Designing a minibinder against a nitroreductase domain-containing protein

Here is the target, a nitroreductase domain-containing protein: MEFSEVIAKRYACKKYDGSAVSDGQLQAILEAGRLAPTAKNIQEQHVYVARTAEALQKIDQITPCRYGAPVVLVVTSNSGAAFTYPGGSRNSAEEDAAIVATHMMLAATDAGLDSCWVNFFDPQKAAEVLGFPEGEEAVMMLDLGHATEGTGPLANHSSRKEISQTVTYL

And here is the starting minibinder, 78 residues long: GKIIIEAPRKALRTLKNQLGDDLEEYKPKIELRGNRLFIIFDPADPEVRPIVLAFAKFLGKEVEIEEYKDYTLMRLTV

Modelled complex:
């Protein structure tokens, strides 16, 4: 699929039929995440794959936003390991994880899957329920699966500010 | 029936922000009564009710649910 088609096609899918994600599709998505850039190439992110009934039950303790997806990727970062910006007031932990997650989300669309970026969870509860090592915090979750027939983008999906509202030439 | 989410008034900004991501399309009414906040959903579509209930359970630290004839009250501790 052409890249311009991938970015146009992707939407937040909130209703899944539960049909399987193939091992080949999942591997392509995880490889896209592995190839993503991170600040100074630190690669402090981690990706947890929830696809067993037990793991998915744990996801459902954390968020209402699985929507019946048969696979959920949980992307973490580590602010203690991340690049610290000059000036010391900011680090790259959340942005590195978001870059990795964006690569995986777009790769899911390229592989013929539907997905949903999930922020609706308490990061502390996610760490407790999923048992992350010290220093890791969940940044987002990505639902993966197949949309139920007749499911599509919400009415406001195509609502975008004009380019002039988000871009300034210096 | 109606779904009424009750919370401390101080939580208004936070809950409104959280609702805007997932529940704003159902056009809740927001009422402030003293130090209490009420977020009221009155959906015509019966499929909306379980969606609102599922999200409300995650908006706070704890939720107490009371069922009444004409509405459900969900009291959040935030």
């Amino acid at each position: 699929m052409e890249f311009s088609e991938v970015i146009a096609k992707r939407y937040a899918c909130k209703k899944y039929d539960g049909s399987a994600v193939s091992d080949g599709q999942l591997q392509a998505i995880l490889e896209a995440g592995r190839l993503a850039p991170t600040a100074k190439n630190i690669q402090e992110q981690h990706v947890y794959v929830a696809r067993t009934a037990e793991a998915l039950q744990k996801i459902d303790q954390i968020t209402p936003c699985r929507y019946g997806a048969p696979v959920v990727l949980v992307v973490t970062s580590n602010s203690g390991a991340a690049f610290t910006y000059p000036g010391g007031s900011r680090n790259s932990a959340e942005e590195d994880a978001a870059i990795v997650a964006t690569h995986m989300m777009l790769a899911a669309t390229d592989a013929g899957l539907d997905s949903c970026w999930v922020n609706f969870f308490d990061p502390q509860k996610a760490a407790e329920v999923l048992g992350f090592p010290e220093g890791e915090e969940a940044v987002m979750m990505l639902d993966l699966g197949h949309a139920t027939e007749g499911t599509g983008p919400l009415a406001n999906h195509s609502s975008r500010k004009e380019i002039s509202q988000t871009v300034t030439y210096l | 029936g109606k779904i009424i989410i009750e919370a401390p008034r101080k939580a208004l900004r936070t809950l409104k922000n959280q609702l805007g991501d997932d529940l704003e399309e159902y056009k809740p009414k927001i009422e402030l009564r003293g130090n209490r906040l009420f977020i009221i959903f009155d959906p015509a579509d019966p499929e909306v009710r379980p969606i609102v209930l599922a999200f409300a359970k995650f908006l706070g630290k704890e939720v107490e649910i009371e069922e009444y004839k004409d509405y459900t009250l969900m009291r959040l501790t935030v």

The site lay mostly on target loops, where Pro64, Cys65, Tyr67 and Phe120 offered a largely nonpolar surface and Lys14 a positive charge. From the binder's second helix, Phe55 rested on that surface, Phe58 lay along target residues Gln61 to Pro64, and Leu59 met target Phe120. From its first helix, Asp22 formed a salt bridge with target Lys14. Bear in mind that every structure and binding effect here was computed, not measured.

Each mutant was made from, and compared with, the best design so far, which we will call the incumbent.

1. Here was the call for F58I: predicted binding was down. The binder's Phe58 had covered target Gln61, Ile62, Thr63 and Pro64, where a helix runs into a loop. With isoleucine, the binder could not be placed reliably, so we can only suspect that the broad ring helped to seat it. The starting design stayed.

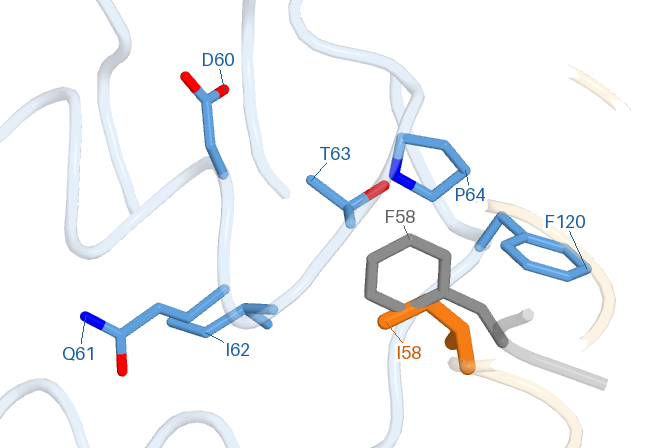
F58I, with the old side chain gray, the new one orange, and target Asp60 to Pro64 and Phe120 blue. Only one of the repeated predictions is pictured each time, with dashes for its possible hydrogen bonds; the text counts only contacts that most of the models share.

2. In the prediction, G20E rendered the binder far stickier toward the target, and this mutant became the incumbent. Neither residue at this first-helix position held a steady target contact. Elsewhere, though, binder Thr14 gained contact with target Phe120, binder Gln18 a hydrogen bond to target Tyr67, and binder Glu24 contact with target Leu154. Glutamate favors a helix much more than glycine does, so it may have helped by steadying its neighbors.

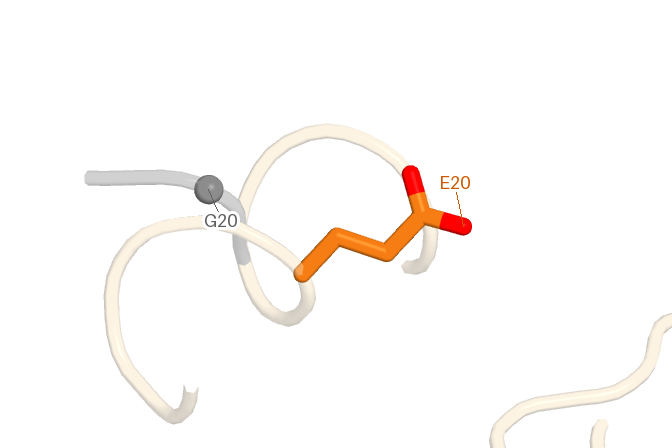
G20E, with the old binder laid onto the new pose and no target residue near enough to draw.

3. Against the target, F58I, now on the G20E background, made for an essentially unchanged binder by prediction. The binder's ring had spanned target Asp60 to Pro64, while isoleucine touched Thr63, Pro64 and Phe120. Perhaps a better-anchored first helix made this previously harmful replacement tolerable. It was not kept.

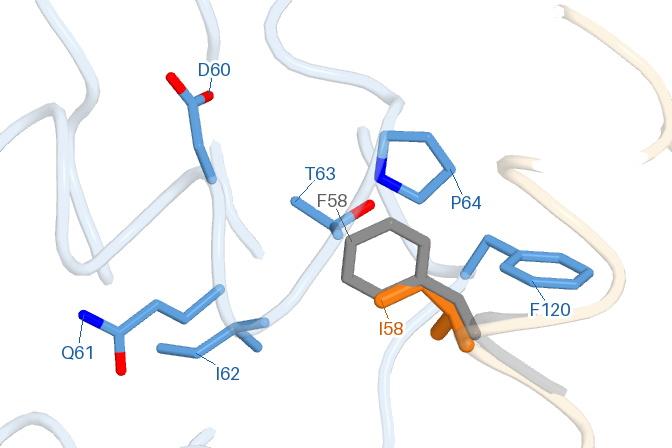
F58I beside target Asp60 to Pro64 and Phe120.

4. The call for E25D was that computed binding stayed about flat. Glutamate and the shorter aspartate both formed a salt bridge from the binder's first helix to target Lys15, suggesting that charge mattered more than reach. The incumbent kept Glu25.

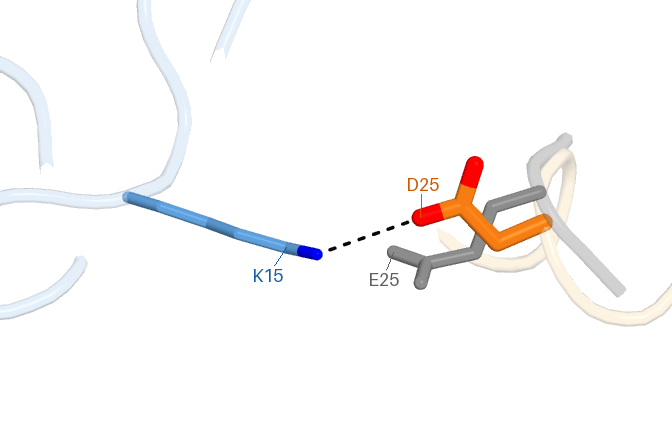
E25D beside target Lys15.

5. Q18V+D22W left the binder far less sticky in the model. On the first helix, Gln18 had touched target Phe120, Asp22 had paired with target Lys14, and both had hydrogen-bonded to target Tyr67. The mutant gave no trustworthy arrangement to inspect. Losing that polar network was a plausible cause, but neither replacement could be blamed alone.

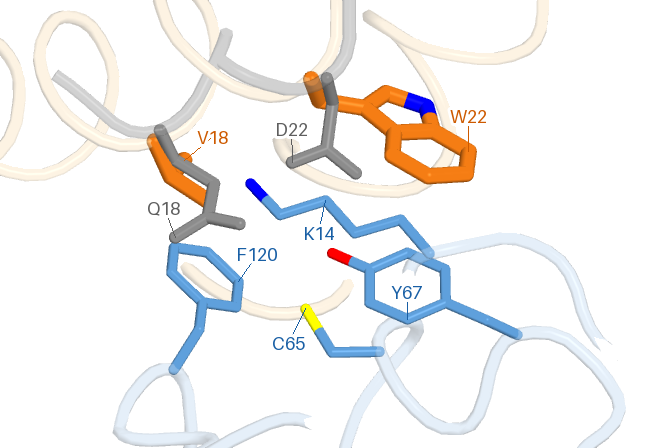
Q18V+D22W among target Lys14, Cys65, Tyr67 and Phe120.

6. F55L made for a far worse predicted binder. In the incumbent, Phe55 sat against target Pro64, Cys65 and Phe120; leucine kept the proline and phenylalanine but missed Cys65. Being hydrophobic was apparently not enough, and the patch seemed to suit the larger, flat ring.

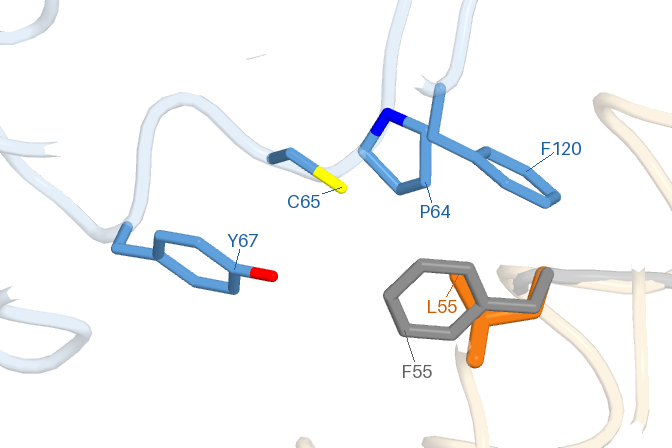
F55L with target Pro64, Cys65, Tyr67 and Phe120.

7. For F55R, the call was that modelled binding fell steeply. Arginine still touched target Phe120 and hydrogen-bonded to Tyr67, but it gave up Pro64 and Cys65 and brought a positive charge near target Lys14. Binder Asp21 and Asp22 lost their salt bridges to that lysine, and binder Gln18 its hydrogen bond. Repulsion probably compounded the poorer fit.

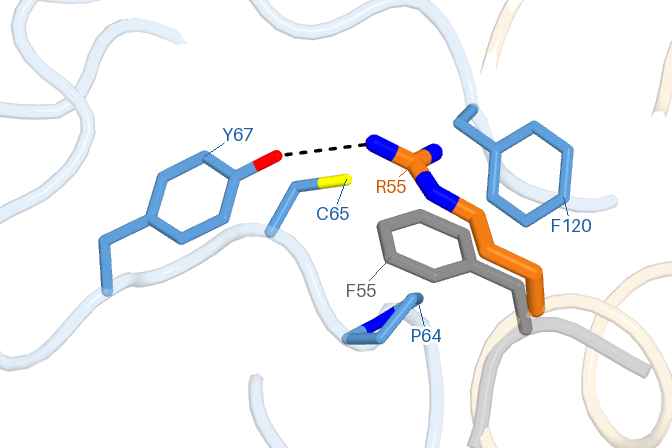
F55R with target Pro64, Cys65, Tyr67 and Phe120.

8. D21W was predicted to render the binder less sticky. Asp21, on the first helix, had paired with target Lys14 and touched Leu154. Tryptophan spread across target Ala12, Lys14, Tyr67, Cys116 and Leu154, with a backbone hydrogen bond to Lys14. However, the salt bridges from binder positions 21 and 22 both vanished, as did binder Thr14's contact and Gln18's hydrogen bond. The added surface seemingly could not repay those losses.

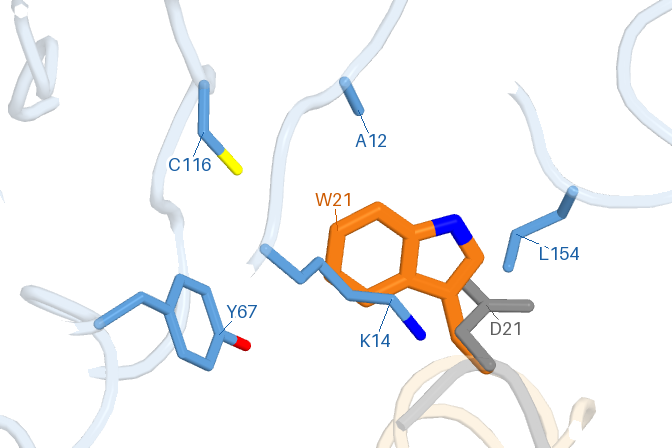
D21W among target Ala12, Lys14, Tyr67, Cys116 and Leu154.

9. Against the target, E25K+F55M made for a much poorer binder, as computed. Binder Lys25 put a like charge beside target Lys15, where there had been a salt bridge. Binder Met55, like leucine before it, held target Pro64 and Phe120 but lost Cys65. Either replacement could have hurt, and their shares could not be separated.

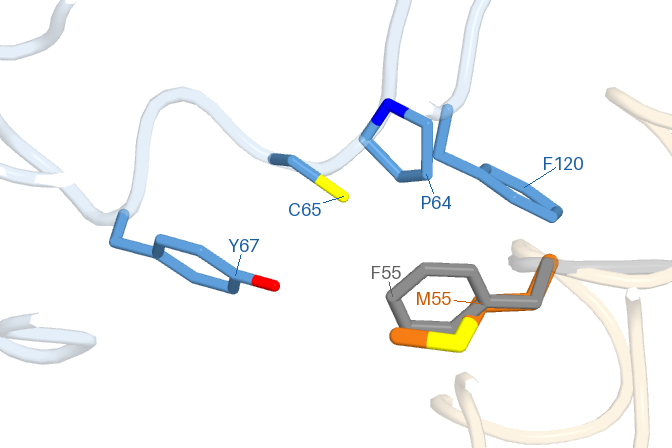
The F55M replacement with target Pro64, Cys65, Tyr67 and Phe120.

10. The call on A56V: expected binding was roughly level. Neither alanine nor valine at this second-helix position engaged the target consistently, so the extra bulk presumably had little to act on. The incumbent still carried only G20E.

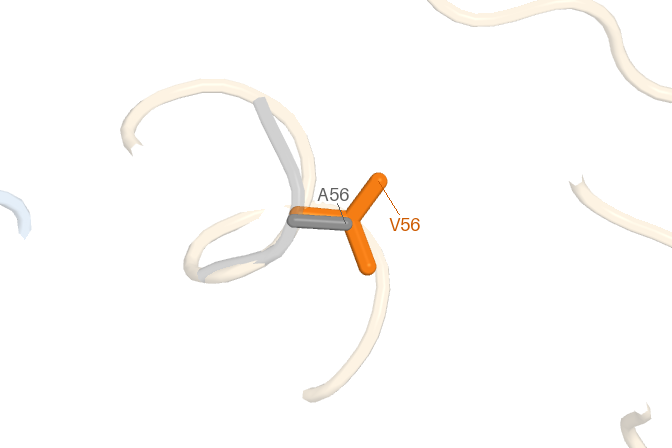
A56V, with no target residue close enough to draw.

11. E24F+F58L rendered the modelled binder much less sticky. Binder Phe24 still lay against target Leu154 and Ala155, but could not make glutamate's hydrogen bond to the Ala155 backbone. Binder Leu58 reached only target Pro64 and Phe120, and Gln18's hydrogen bond disappeared from the first helix. Since isoleucine had been tolerated at 58 in this incumbent, we might suspect position 24, but neither replacement was tested alone.

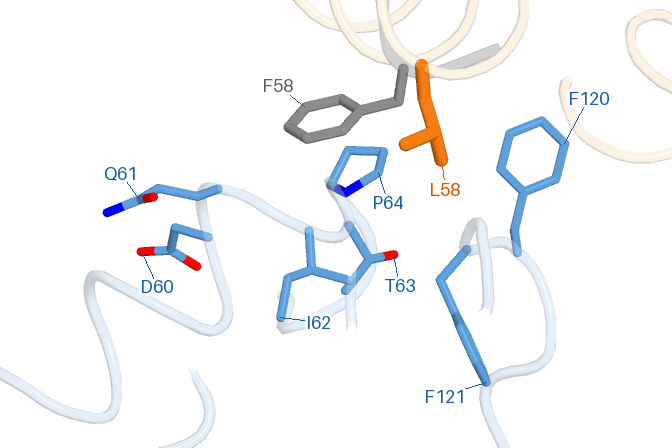
The F58L replacement with target Asp60 to Pro64, Phe120 and Phe121.

12. D22V+E24M made for a worse binder in the prediction. Binder Val22 only grazed target Lys14 and Tyr67, which aspartate had held through a salt bridge and a hydrogen bond. Binder Met24 touched target Leu154 and Asn156 without bonding to the Ala155 backbone. Binder Gln18 also lost its hydrogen bond, and Asp21 its contact with target Leu154. Together, these nonpolar side chains seemed poor substitutes for the acids.

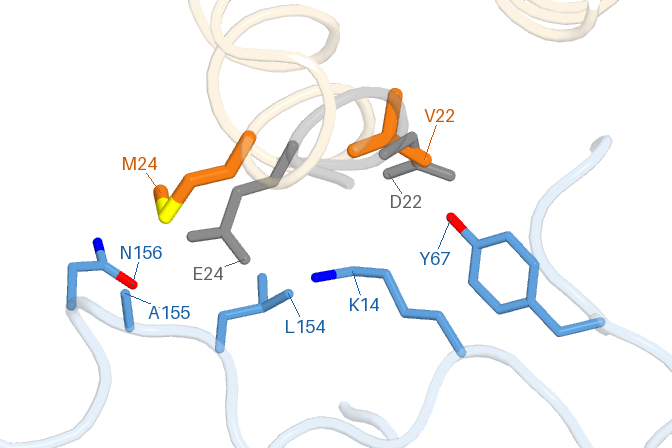
D22V+E24M among target Lys14, Tyr67, Leu154, Ala155 and Asn156.

13. Here was the call for D21Y: predicted binding was sharply down. Tyrosine leaned on target Lys14, Leu154 and Asn156, but the salt bridge was gone. Binder Gln18 and Asp22 lost interactions with target Tyr67, and binder Glu24 with target Leu154. Both aromatics tried at position 21 had now fared worse, suggesting that a small acid better suited the target's lysine.

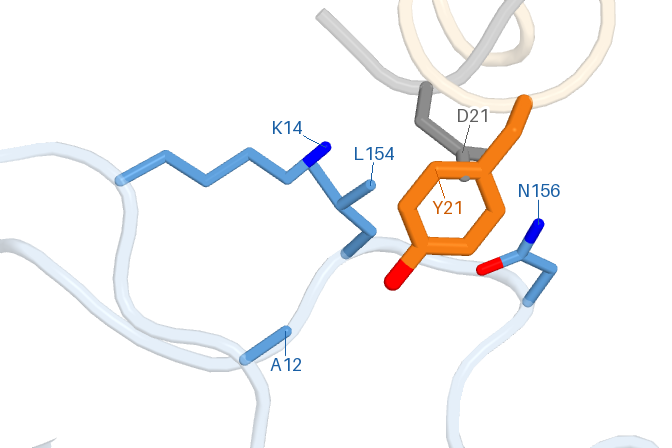
D21Y among target Ala12, Lys14, Leu154 and Asn156.

14. F55W was computed to leave the binder far less sticky. Tryptophan retained target Pro64, Cys65 and Phe120, while binder Tyr26 gained a hydrogen bond to target Lys15 and binder Phe58 traded target Asp60 for Phe120. Binder Gln18 lost its hydrogen bond, and Glu24 its packing against target Ala155. These mixed changes did not readily explain so large a drop, though the bigger ring may have shifted the binder's seating.

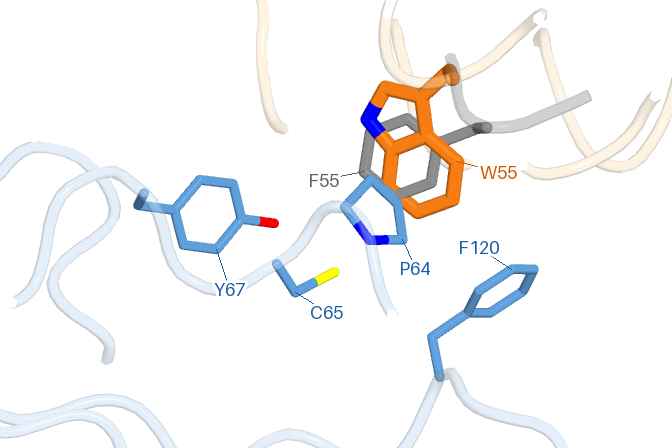
F55W with target Pro64, Cys65, Tyr67 and Phe120.

15. Against the target, Q18M+L59M made for a better predicted binder, and it became the incumbent. The methionines, on the first and second helices, both touched target Phe120, as their predecessors had. Position 18 gave up its hydrogen bond to target Tyr67, so that bond, lost in many poorer mutants, was apparently dispensable. Binder Glu24 also lost its packing against target Ala155. Flexible, sulfur-containing side chains may have fitted the aromatic ring better, but the contacts did not establish this, and the credit belonged to the pair.

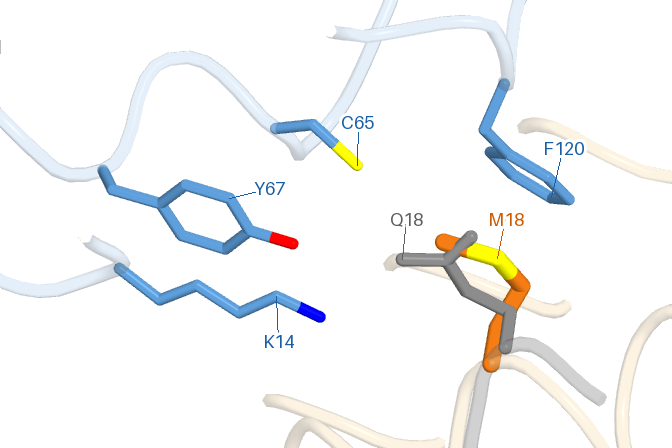
The Q18M replacement with target Lys14, Cys65, Tyr67 and Phe120.

The best design overall carried Q18M+G20E+L59M. It was predicted to bind far better than the start, with a confidently modelled interface.

Here is its sequence: GKIIIEAPRKALRTLKNMLEDDLEEYKPKIELRGNRLFIIFDPADPEVRPIVLAFAKFMGKEVEIEEYKDYTLMRLTV

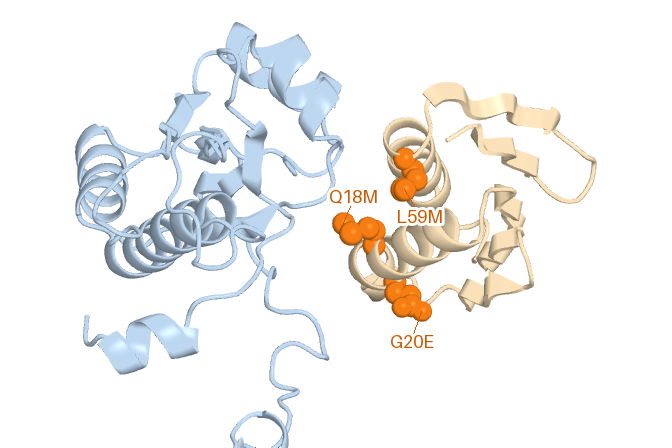
The final complex, with the target pale blue, the binder pale orange, and the side chains of Q18M+G20E+L59M as orange spheres.

So what did this target want from a binder? The predictions favored phenylalanine at binder position 55, against target Pro64, Cys65 and Phe120; leucine, arginine and tryptophan each did far worse. Binder position 58 also suited phenylalanine, tolerating isoleucine only once Glu20 was present. Around target Phe120, the favored design placed Thr14 and the pair Met18 and Met59.

On the first helix, the predictions favored acids: Asp21 and Asp22 for target Lys14, with Asp22 also bonding to Tyr67, Glu24 for the target's Ala155 backbone, and either acid at 25 for target Lys15. They also favored glutamate over glycine at binder position 20, despite its lack of steady target contact. They argued against placing positive charges near the target's lysines, and against trading those acids for nonpolar or aromatic side chains, even ones that touched more of the target.